User: The target is the CRISPR-associated protein Cas2 from Rhizobiaceae.

Target sequence: MPPFILTFELVKKESAPLYRPLFRDLMRHGAHKYQLSCWLVNVANTAAEVHDYYQRFLLENDRLMVSELTHNHKHERYHKDTDSWIEANPPFR

Starting antibody Fv, numbered sequentially along each chain: VH: QVQLQQPGAELVKPGASVKLSCKASGYTFTDSAIHWVKQRPGRGLEWIGRINPEDGITAYNEKFKSKATLTVDKPSSTAYMALSSLTSADSAVYYCARQNSGRKDNFLYWGQGTTLTVSS VL: QAVVTQESALTTSPGETVTLTCRSSTGAVAVGYFANWVQEKPDHLFTGLIGGTNNRMPGVPARFSGSLIGDKAALTITGGQTEDEAIYFCALQGLQDAVFGGGTKLTVL

Computed backbone of the complex, before any changes:
């Protein structure tokens, strides 16, 4: 399964109750928060499917980008949880 | 016009395997997931799984993980479902359905179904 | 795993409004699903009506509408017609999976 990067810019604070379903659903799918408003999720979908699914949790003016994480990526000095997550959910290509 | 063509019927013996086909036309085959669904009288519809034709990656209903195998052939725009170790419980109509790739909509475009009969 | 529940049968009359519902055993449908509604007519003729919970497929008559009512998805037929006699399936589409209801047989008398 390919991992995907989800990045969003929310017009309200992440702590706003209206976003609680978003974060609950990300956690239900085993997603990993690696930065503020930046998540990794490993699912058997296309980027478009992941985008169309998660945009339903967002306000009209919220922004969302979904991209596949490939072997051609670099991350540095993140928490050990991020490294472990990527090891358990490696890029498909 | 989107079309999913399935054979009308298959007859097989218990213990055998079968490979059901679903030929897609009228859209770019690799842009949409293909779902497979089982229908038995009085039991409604059961989702078997889906396949992404671009990379062949699948998701299965846990009930069907040991029964069904989903594959695609890109050159022929055809999805396949192989069913193994057939029993009378596998006698059903099997549909393929294309998931529309719209940003906010997930419409399903259905094939006409294949009636599988498992009989001695 | 979610179990999707629909009314087994409903009866209506021409010109009347009828609402079919679709409930998930895991909680509110809006949490993690969008609803698809599919009509089955004789000889396994499947026609998609509603996707994304409330979006009518092209060519579907305006009398069909999809919505959320509380924790359920709903298909409403406003001013039902005799040709609407069919079985209606709800499919709850999650991110990676879908779960179907048992179908509602709608009779129009």
């Amino acid at each position: 399964m390919p991992p995907f990067i989800l990045t969003f810019e929310l017009v309200k604070k992440e702590s706003a109750p209206l976003y609680r379903p978003l974060f609950r659903d990300l956690m239900r799918h085993g997603a990993h928060k690696y930065q503020l408003s930046c998540w990794l999720v490993n699912v058997a979908n296309t980027a478009a499917e992941v985008h169309d699914y998660y945009q339903r949790f967002l306000l009209e003016n919220d922004r969302l980008m979904v991209s596949e994480l490939t072997h051609n990526h670099k991350h540095e000095r993140y928490h050990k949880d991020t490294d472990s997550w990527i090891e358990a959910n490696p890029p498909f290509r | 016009q989107v079309q999913l063509q399935q054979p009308g019927a298959e007859l097989v013996k218990p213990g055998a395997s079968v490979k059901l086909s679903c030929k897609a036309s009228g859209y770019t085959f690799t842009d949409s997931a293909i779902h497979w669904v089982k229908q038995r009288p009085g039991r409604g519809l059961e989702w078997i799984g889906r396949i992404n034709p671009e990379d062949g990656i699948t998701a299965y209903n846990e009930k069907f993980k040991s029964k069904a195998t989903l594959t695609v052939d890109k050159p022929s725009s055809t999805a396949y479902m192989a069913l193994s170790s057939l029993t009378s419980a596998d006698s059903a109509v099997y549909y393929c359905a294309r998931q529309n790739s719209g940003r906010k909509d997930n419409f399903l475009y259905w094939g006409q179904g294949t009636t599988l009969t498992v009989s001695s | 795993q979610a179990v999707v529940t629909q009314e087994s049968a409903l009866t209506t009359s021409p010109g009347e409004t009828v609402t079919l519902t679709c409930r998930s055993s895991t909680g509110a449908v809006a949490v993690g699903y969008f609803a698809n509604w599919v009509q089955e007519k004789p000889d396994h003729l499947f026609t998609g009506l509603i996707g994304g919970t409330n979006n009518r497929m092209p060519g579907v008559p305006a009398r069909f509408s999809g919505s959320l009512i509380g924790d359920k998805a709903a298909l409403t037929i406003t001013g039902g017609q005799t040709e609407d006699e069919a079985i209606y399936f709800c499919a709850l589409q999650g991110l990676q999976d879908a779960v179907f209801g048992g179908g509602t047989k709608l009779t129009v008398l």

All structures and outcomes here come from computation, not from experiment.

What does light-chain Y33D+G94V do?

Reply: Light-chain Tyr33 makes a backbone hydrogen bond to target Arg56, and light-chain Gly94 grazes target Tyr53. The pair is predicted to destabilize the complex severely. No reliable binding geometry emerges, so contacts cannot explain the loss. The starting design remains the running best.

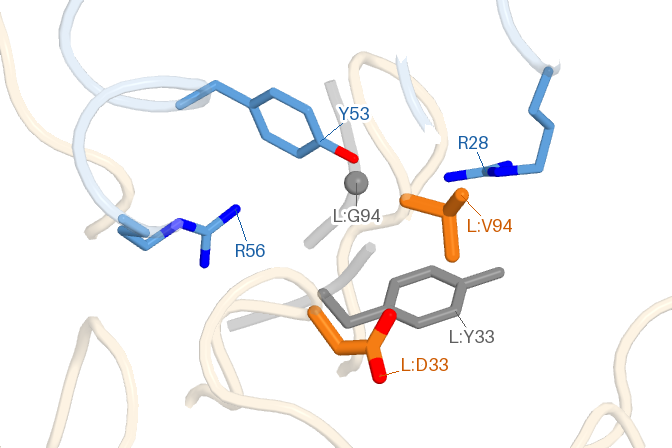
Light-chain Y33D+G94V is overlaid on the earlier pose, with old side chains gray, new ones orange, and target Arg28, Tyr53 and Arg56 blue. The close-ups each come from a single predicted structure, whose polar contacts are dashed; the text counts only contacts that most of the models share.

User: What about light-chain Y33L+L95P?

Reply: Besides Tyr33, this replaces light-chain Leu95, which nestles among target His29, Val43, Asn45, Val50, Tyr53 and Tyr54 and makes a backbone hydrogen bond to Asn45. The design is far inferior by the score and is dropped. Its placement is uncertain. Proline might distort the loop and spoil that packing, but neither mutation is tested alone.

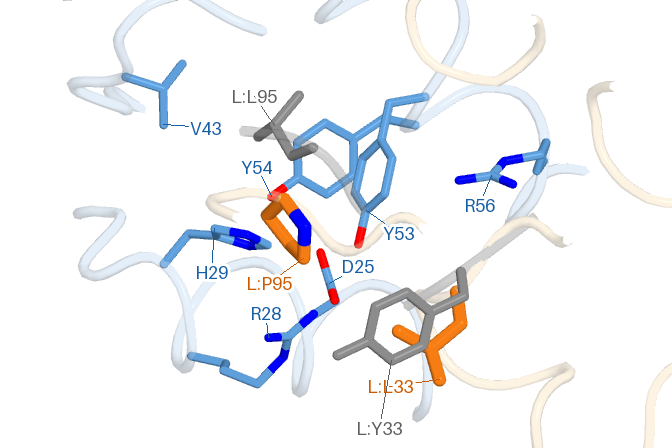
Light-chain Y33L+L95P is overlaid on the earlier pose near target His29, Val43, Tyr53 and Arg56.

User: And heavy-chain Q99D + light-chain F34Y?

Reply: Heavy-chain Gln99 lightly contacts target Glu49, while light-chain Phe34 rests against target Arg56. Together the mutations are predicted to weaken binding, so the starting design stays. There is no dependable model of the new contacts, although an aspartate near Glu49 could be repelled.

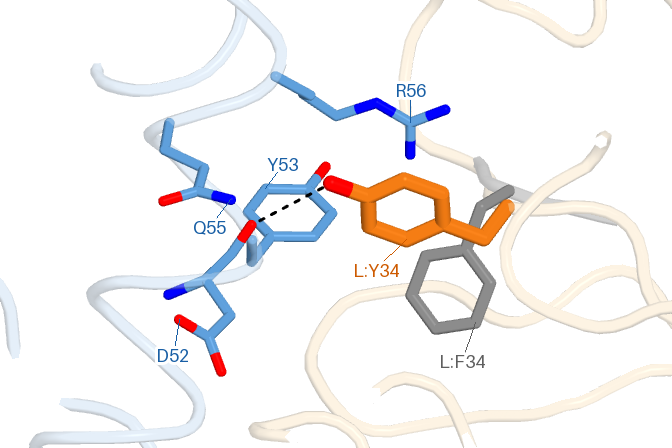
Light-chain F34Y is shown with target Asp52, Tyr53, Gln55 and Arg56.

User: How does heavy-chain D55E fare?

Reply: Asp55, in CDR-H2, forms a salt bridge with target Arg93. The mutation is predicted to strengthen binding, and this design becomes the running best. Glutamate keeps the bridge. Heavy-chain Asn52 gains a hydrogen bond to target Glu49 and light-chain Gln96 settles against target Ala44, while light-chain Leu95 loses target Tyr54. The longer side chain may preserve the charge pair while letting the interface adjust.

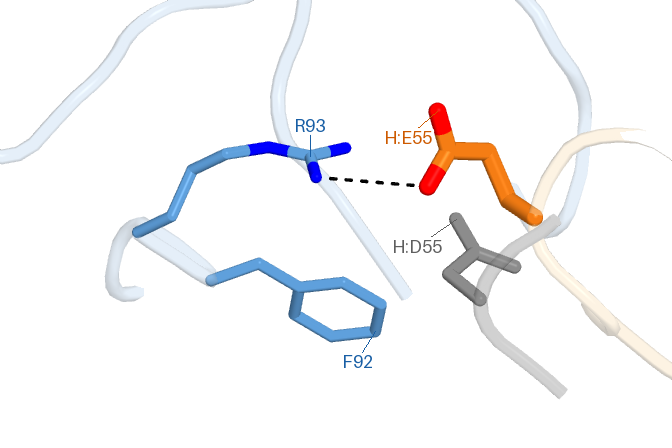
Heavy-chain D55E appears beside target Phe92 and Arg93.

User: What happens with heavy-chain I57L?

Reply: Ile57, also in CDR-H2, lies against target Ala44 and Asn45. Leucine is predicted to be tolerated, with no real gain, and is not carried forward. It keeps both contacts and adds target Thr46, while light-chain Gln96 loses its packing against Ala44. These similarly sized hydrophobic residues seem to fit equally well.

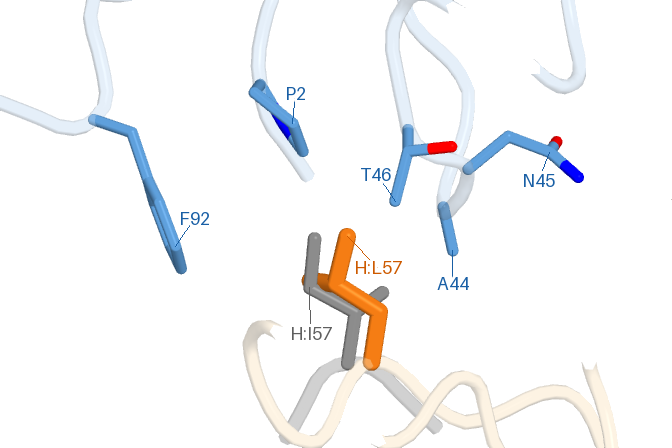
Heavy-chain I57L is drawn with target Ala44, Asn45 and Thr46.

User: What about light-chain F34W+L95N?

Reply: Light-chain Phe34 leans on target Arg56, and light-chain Leu95 contacts target His29, Val43, Asn45 and Tyr53. The combination is predicted to impair binding greatly and is discarded. No trustworthy pose results. Polar asparagine probably suits the largely nonpolar surroundings of Leu95 poorly, though the bulky tryptophan may contribute.

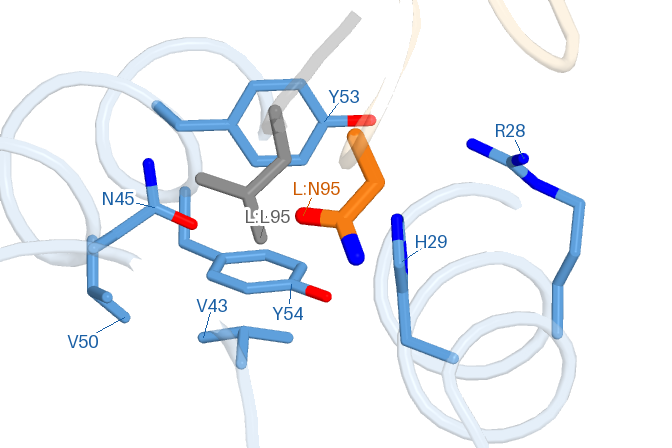
Light-chain L95N is overlaid on the earlier pose among target His29, Val43, Asn45 and Tyr53.

User: And light-chain G32S+F34Y?

Reply: In CDR-L1, Gly32 makes a backbone hydrogen bond to target Tyr53, and Phe34 meets target Arg56. By the score, this design is about level with the running best, which stays. Both interactions survive. Heavy-chain Arg103 gains a hydrogen bond to target Gln55, and light-chain Val31 reaches target Arg56 and Phe57, without net benefit. Tolerance of F34Y here hints that heavy-chain Q99D drove the earlier loss, although the backgrounds differ.

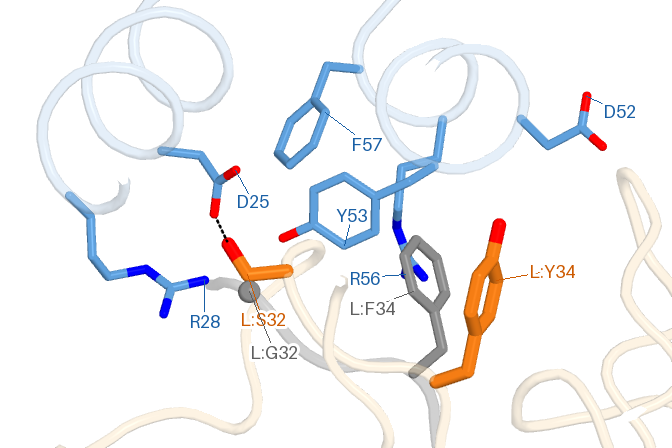
Light-chain G32S+F34Y is shown near target Tyr53, Arg56 and Phe57.

User: What does heavy-chain R103E do?

Reply: Arg103, in CDR-H3, rests on target Gln55. The charge reversal is predicted to leave binding essentially unchanged and is not adopted. Glutamate only brushes target Gln55 and Arg56, suggesting that the arginine contributes little in this design.

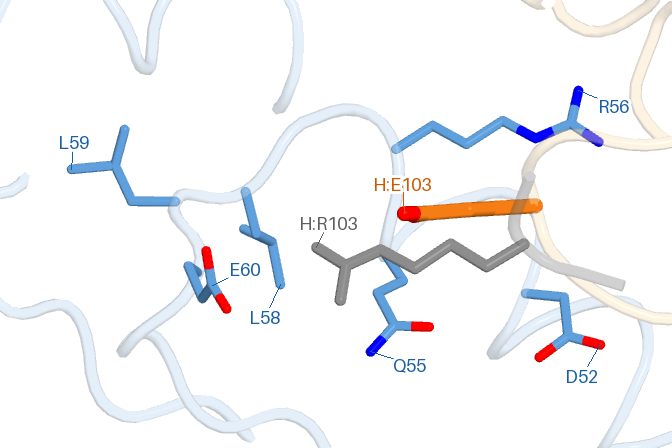
Heavy-chain R103E appears with target Asp52, Gln55 and Arg56.

User: How about heavy-chain A33R + light-chain F34Q?

Reply: Heavy-chain Ala33, in CDR-H1, scarcely reaches target Glu49, and light-chain Phe34 lies against target Arg56. The pair is predicted to stabilize the complex greatly, making it the running best. Heavy-chain Arg33 packs against Glu49 and forms a salt bridge with it, light-chain Gln34 stays on Arg56, and light-chain Val31 gains target Phe57. Heavy-chain Arg50 and Glu55 lose their respective bridges to target Glu49 and Arg93, and heavy-chain Asn52 leaves target Thr46. Arg33 may be a better-placed partner for Glu49, but its share of the gain is not isolated.

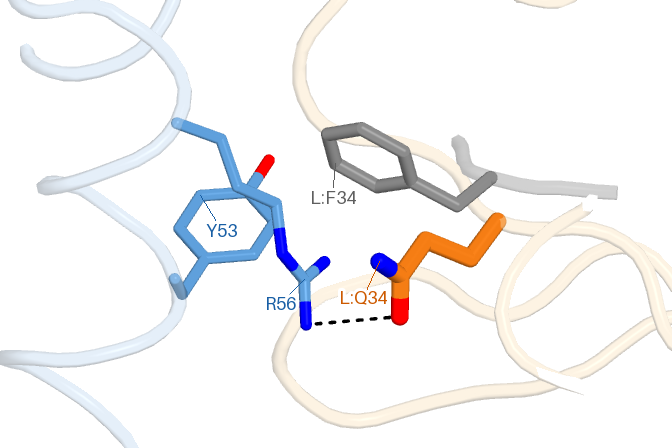
Light-chain F34Q is drawn beside target Tyr53 and Arg56.

User: What comes of heavy-chain N52L + light-chain G94R?

Reply: Heavy-chain Asn52 hydrogen-bonds to target Glu49, and light-chain Gly94 skims target Tyr53. This design is inferior by the score and is set aside. The leucine touches target Asn45 and Glu49 without that hydrogen bond, while the arginine presses against target Arg28. The lost bond, the neighboring positive charges, or both may outweigh contacts gained elsewhere.

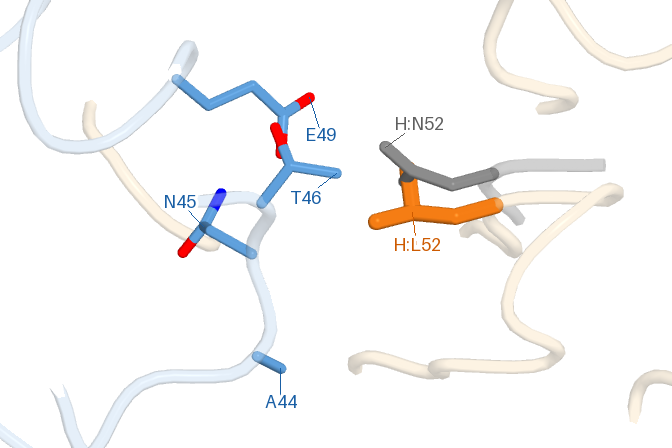
Heavy-chain N52L is shown with target Asn45, Thr46 and Glu49.

User: And heavy-chain S101P + light-chain G32H?

Reply: Heavy-chain Ser101 grazes target Glu49, and light-chain Gly32 now has only faint contact with target Tyr53, Arg56 and Phe57. The mutations are predicted to be damaging, so the running best holds. The histidine hydrogen-bonds to target Asp25 and Arg28, with a backbone bond to Tyr53, but the proline has no consistent contact and light-chain Val31 loses Phe57. Proline may constrain CDR-H3, or histidine may shift CDR-L1.

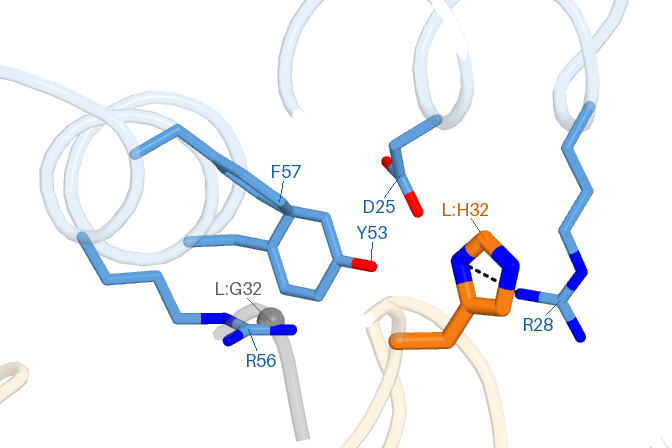
Light-chain G32H appears near target Asp25, Arg28 and Tyr53.

User: What about heavy-chain T58I+S101R?

Reply: Heavy-chain Thr58 and Ser101 just reach target Ala44 and Glu49, respectively. The pair is predicted to improve binding and becomes the running best. Heavy-chain Ile58 still only brushes Ala44, and heavy-chain Arg101 grazes target Thr46 and Glu49, so the contacts do not explain the gain. Longer-range attraction between arginine and Glu49 is one possibility.

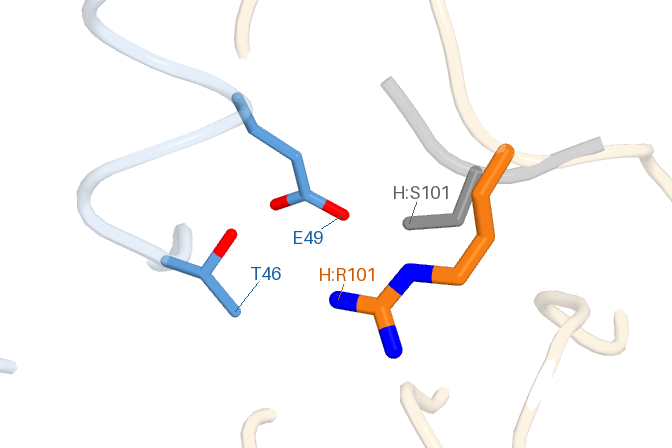
Heavy-chain S101R is drawn with target Thr46 and Glu49.

User: How does heavy-chain R103K + light-chain A98T fare?

Reply: Heavy-chain Arg103 now lies against target Asp52 and hydrogen-bonds to target Gln55, while light-chain Ala98 has no lasting target contact. The changes are predicted to be tolerated but offer no advantage, and are not kept. Lysine reproduces both interactions and threonine remains unengaged, which likely explains the tie.

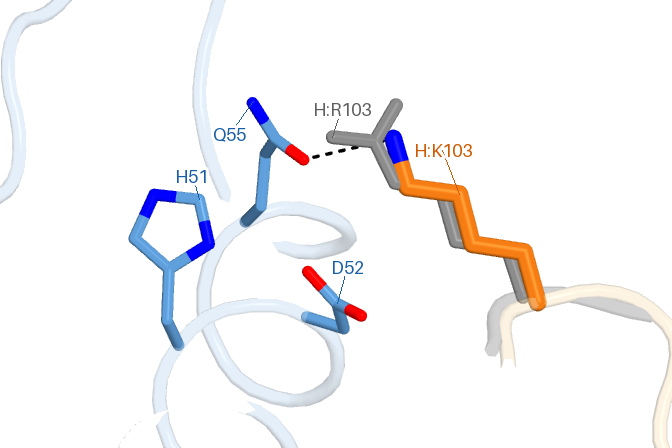
Heavy-chain R103K is shown beside target His51, Asp52 and Gln55.

User: What happens with heavy-chain R33Y+I57E?

Reply: Heavy-chain Arg33 bridges to target Glu49, and heavy-chain Ile57 covers target Ala44, Asn45 and Thr46. Replacing both is predicted to weaken binding sharply, and the running best stands. The antibody cannot be placed with confidence. Plausibly, tyrosine forfeits the charge pair while glutamate puts a charge where hydrophobic side chains fit.

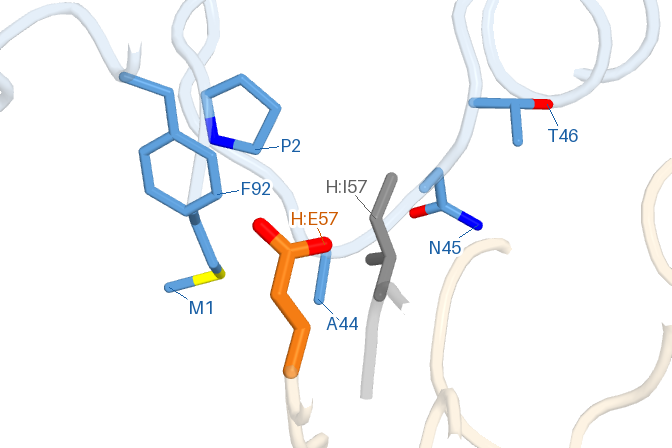
Heavy-chain I57E appears with target Ala44, Asn45 and Thr46.

User: And heavy-chain A59T + light-chain V31I?

Reply: Heavy-chain Ala59 makes slight contact with target Ala44, and light-chain Val31 sits against target Phe57. By the score this design is far inferior, and it is not retained. The threonine still grazes Ala44, and the isoleucine touches target Pro21, Arg56 and Phe57. Heavy-chain Arg50 and Asp105 gain salt bridges to target Glu49 and Arg56, respectively. These contacts do not account for the loss.

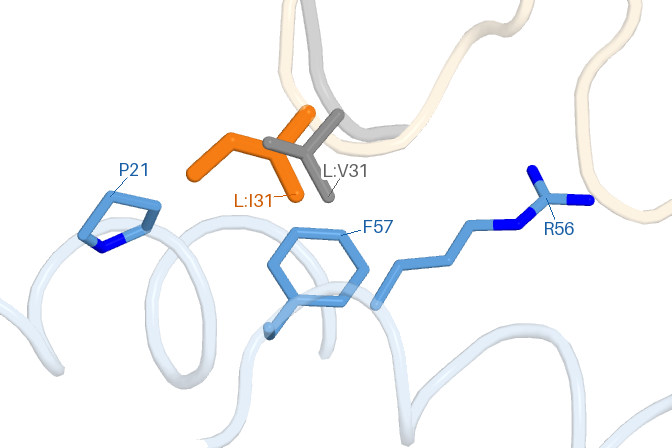
Light-chain V31I is drawn with target Pro21, Arg56 and Phe57.

User: What does light-chain G94Y+Q96Y do?

Reply: In CDR-L3, Gly94 skims target Tyr53, while Gln96 rests on target Val43 and hydrogen-bonds to the backbone of target Ala44. The pair is predicted to be highly damaging and is rejected. Light-chain Tyr94 hydrogen-bonds to target Asp25 and contacts target Arg28 and His29, while light-chain Tyr96 lies against target Glu49, having lost the glutamine's contacts. Two large rings probably push the loop out of its seat.

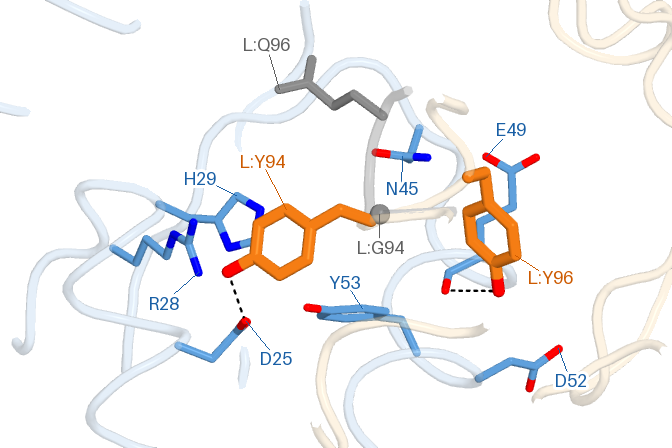
Light-chain G94Y+Q96Y is shown near target Asp25, Arg28, His29 and Glu49, with the earlier antibody overlaid on the new pose.

User: Which design is best overall?

Reply: It carries heavy-chain A33R+D55E+T58I+S101R and light-chain F34Q. It is predicted to bind far more strongly than the starting design, with a confidently modelled interface.

Its sequence is: VH: QVQLQQPGAELVKPGASVKLSCKASGYTFTDSRIHWVKQRPGRGLEWIGRINPEEGIIAYNEKFKSKATLTVDKPSSTAYMALSSLTSADSAVYYCARQNRGRKDNFLYWGQGTTLTVSS VL: QAVVTQESALTTSPGETVTLTCRSSTGAVAVGYQANWVQEKPDHLFTGLIGGTNNRMPGVPARFSGSLIGDKAALTITGGQTEDEAIYFCALQGLQDAVFGGGTKLTVL

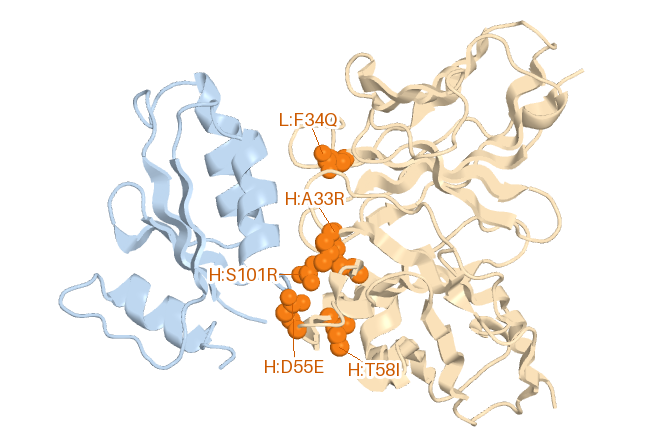
The whole complex shows the target in pale blue and the antibody in pale orange, with side chains changed from the start as orange spheres.

User: What does this target want from a binder?

Reply: The predictions favor positive and hydrogen-bonding partners for target Glu49, supplied by heavy-chain Arg33 and Asn52. They favor hydrophobic light-chain Leu95 against target His29, Val43, Val50 and Tyr53, with light-chain Gln96 and heavy-chain Arg50 bonding to the backbone of target Ala44. Isoleucine or leucine suits heavy-chain position 57, beside that same loop. Along the target helix, light-chain Val31, Gly32 and Gln34 meet Phe57, Tyr53 and Arg56, respectively. Glutamate is preferred to aspartate at heavy-chain position 55, heavy-chain Ile58 and Arg101 help as a pair, and heavy-chain position 103 is permissive.

The predictions disfavor designs with proline or asparagine at light-chain position 95, larger residues replacing light-chain Gly94, or like charges beside target Glu49 or Arg28. These warnings come from paired mutations, so individual blame remains an inference. Extra contacts alone do not ensure stronger predicted binding.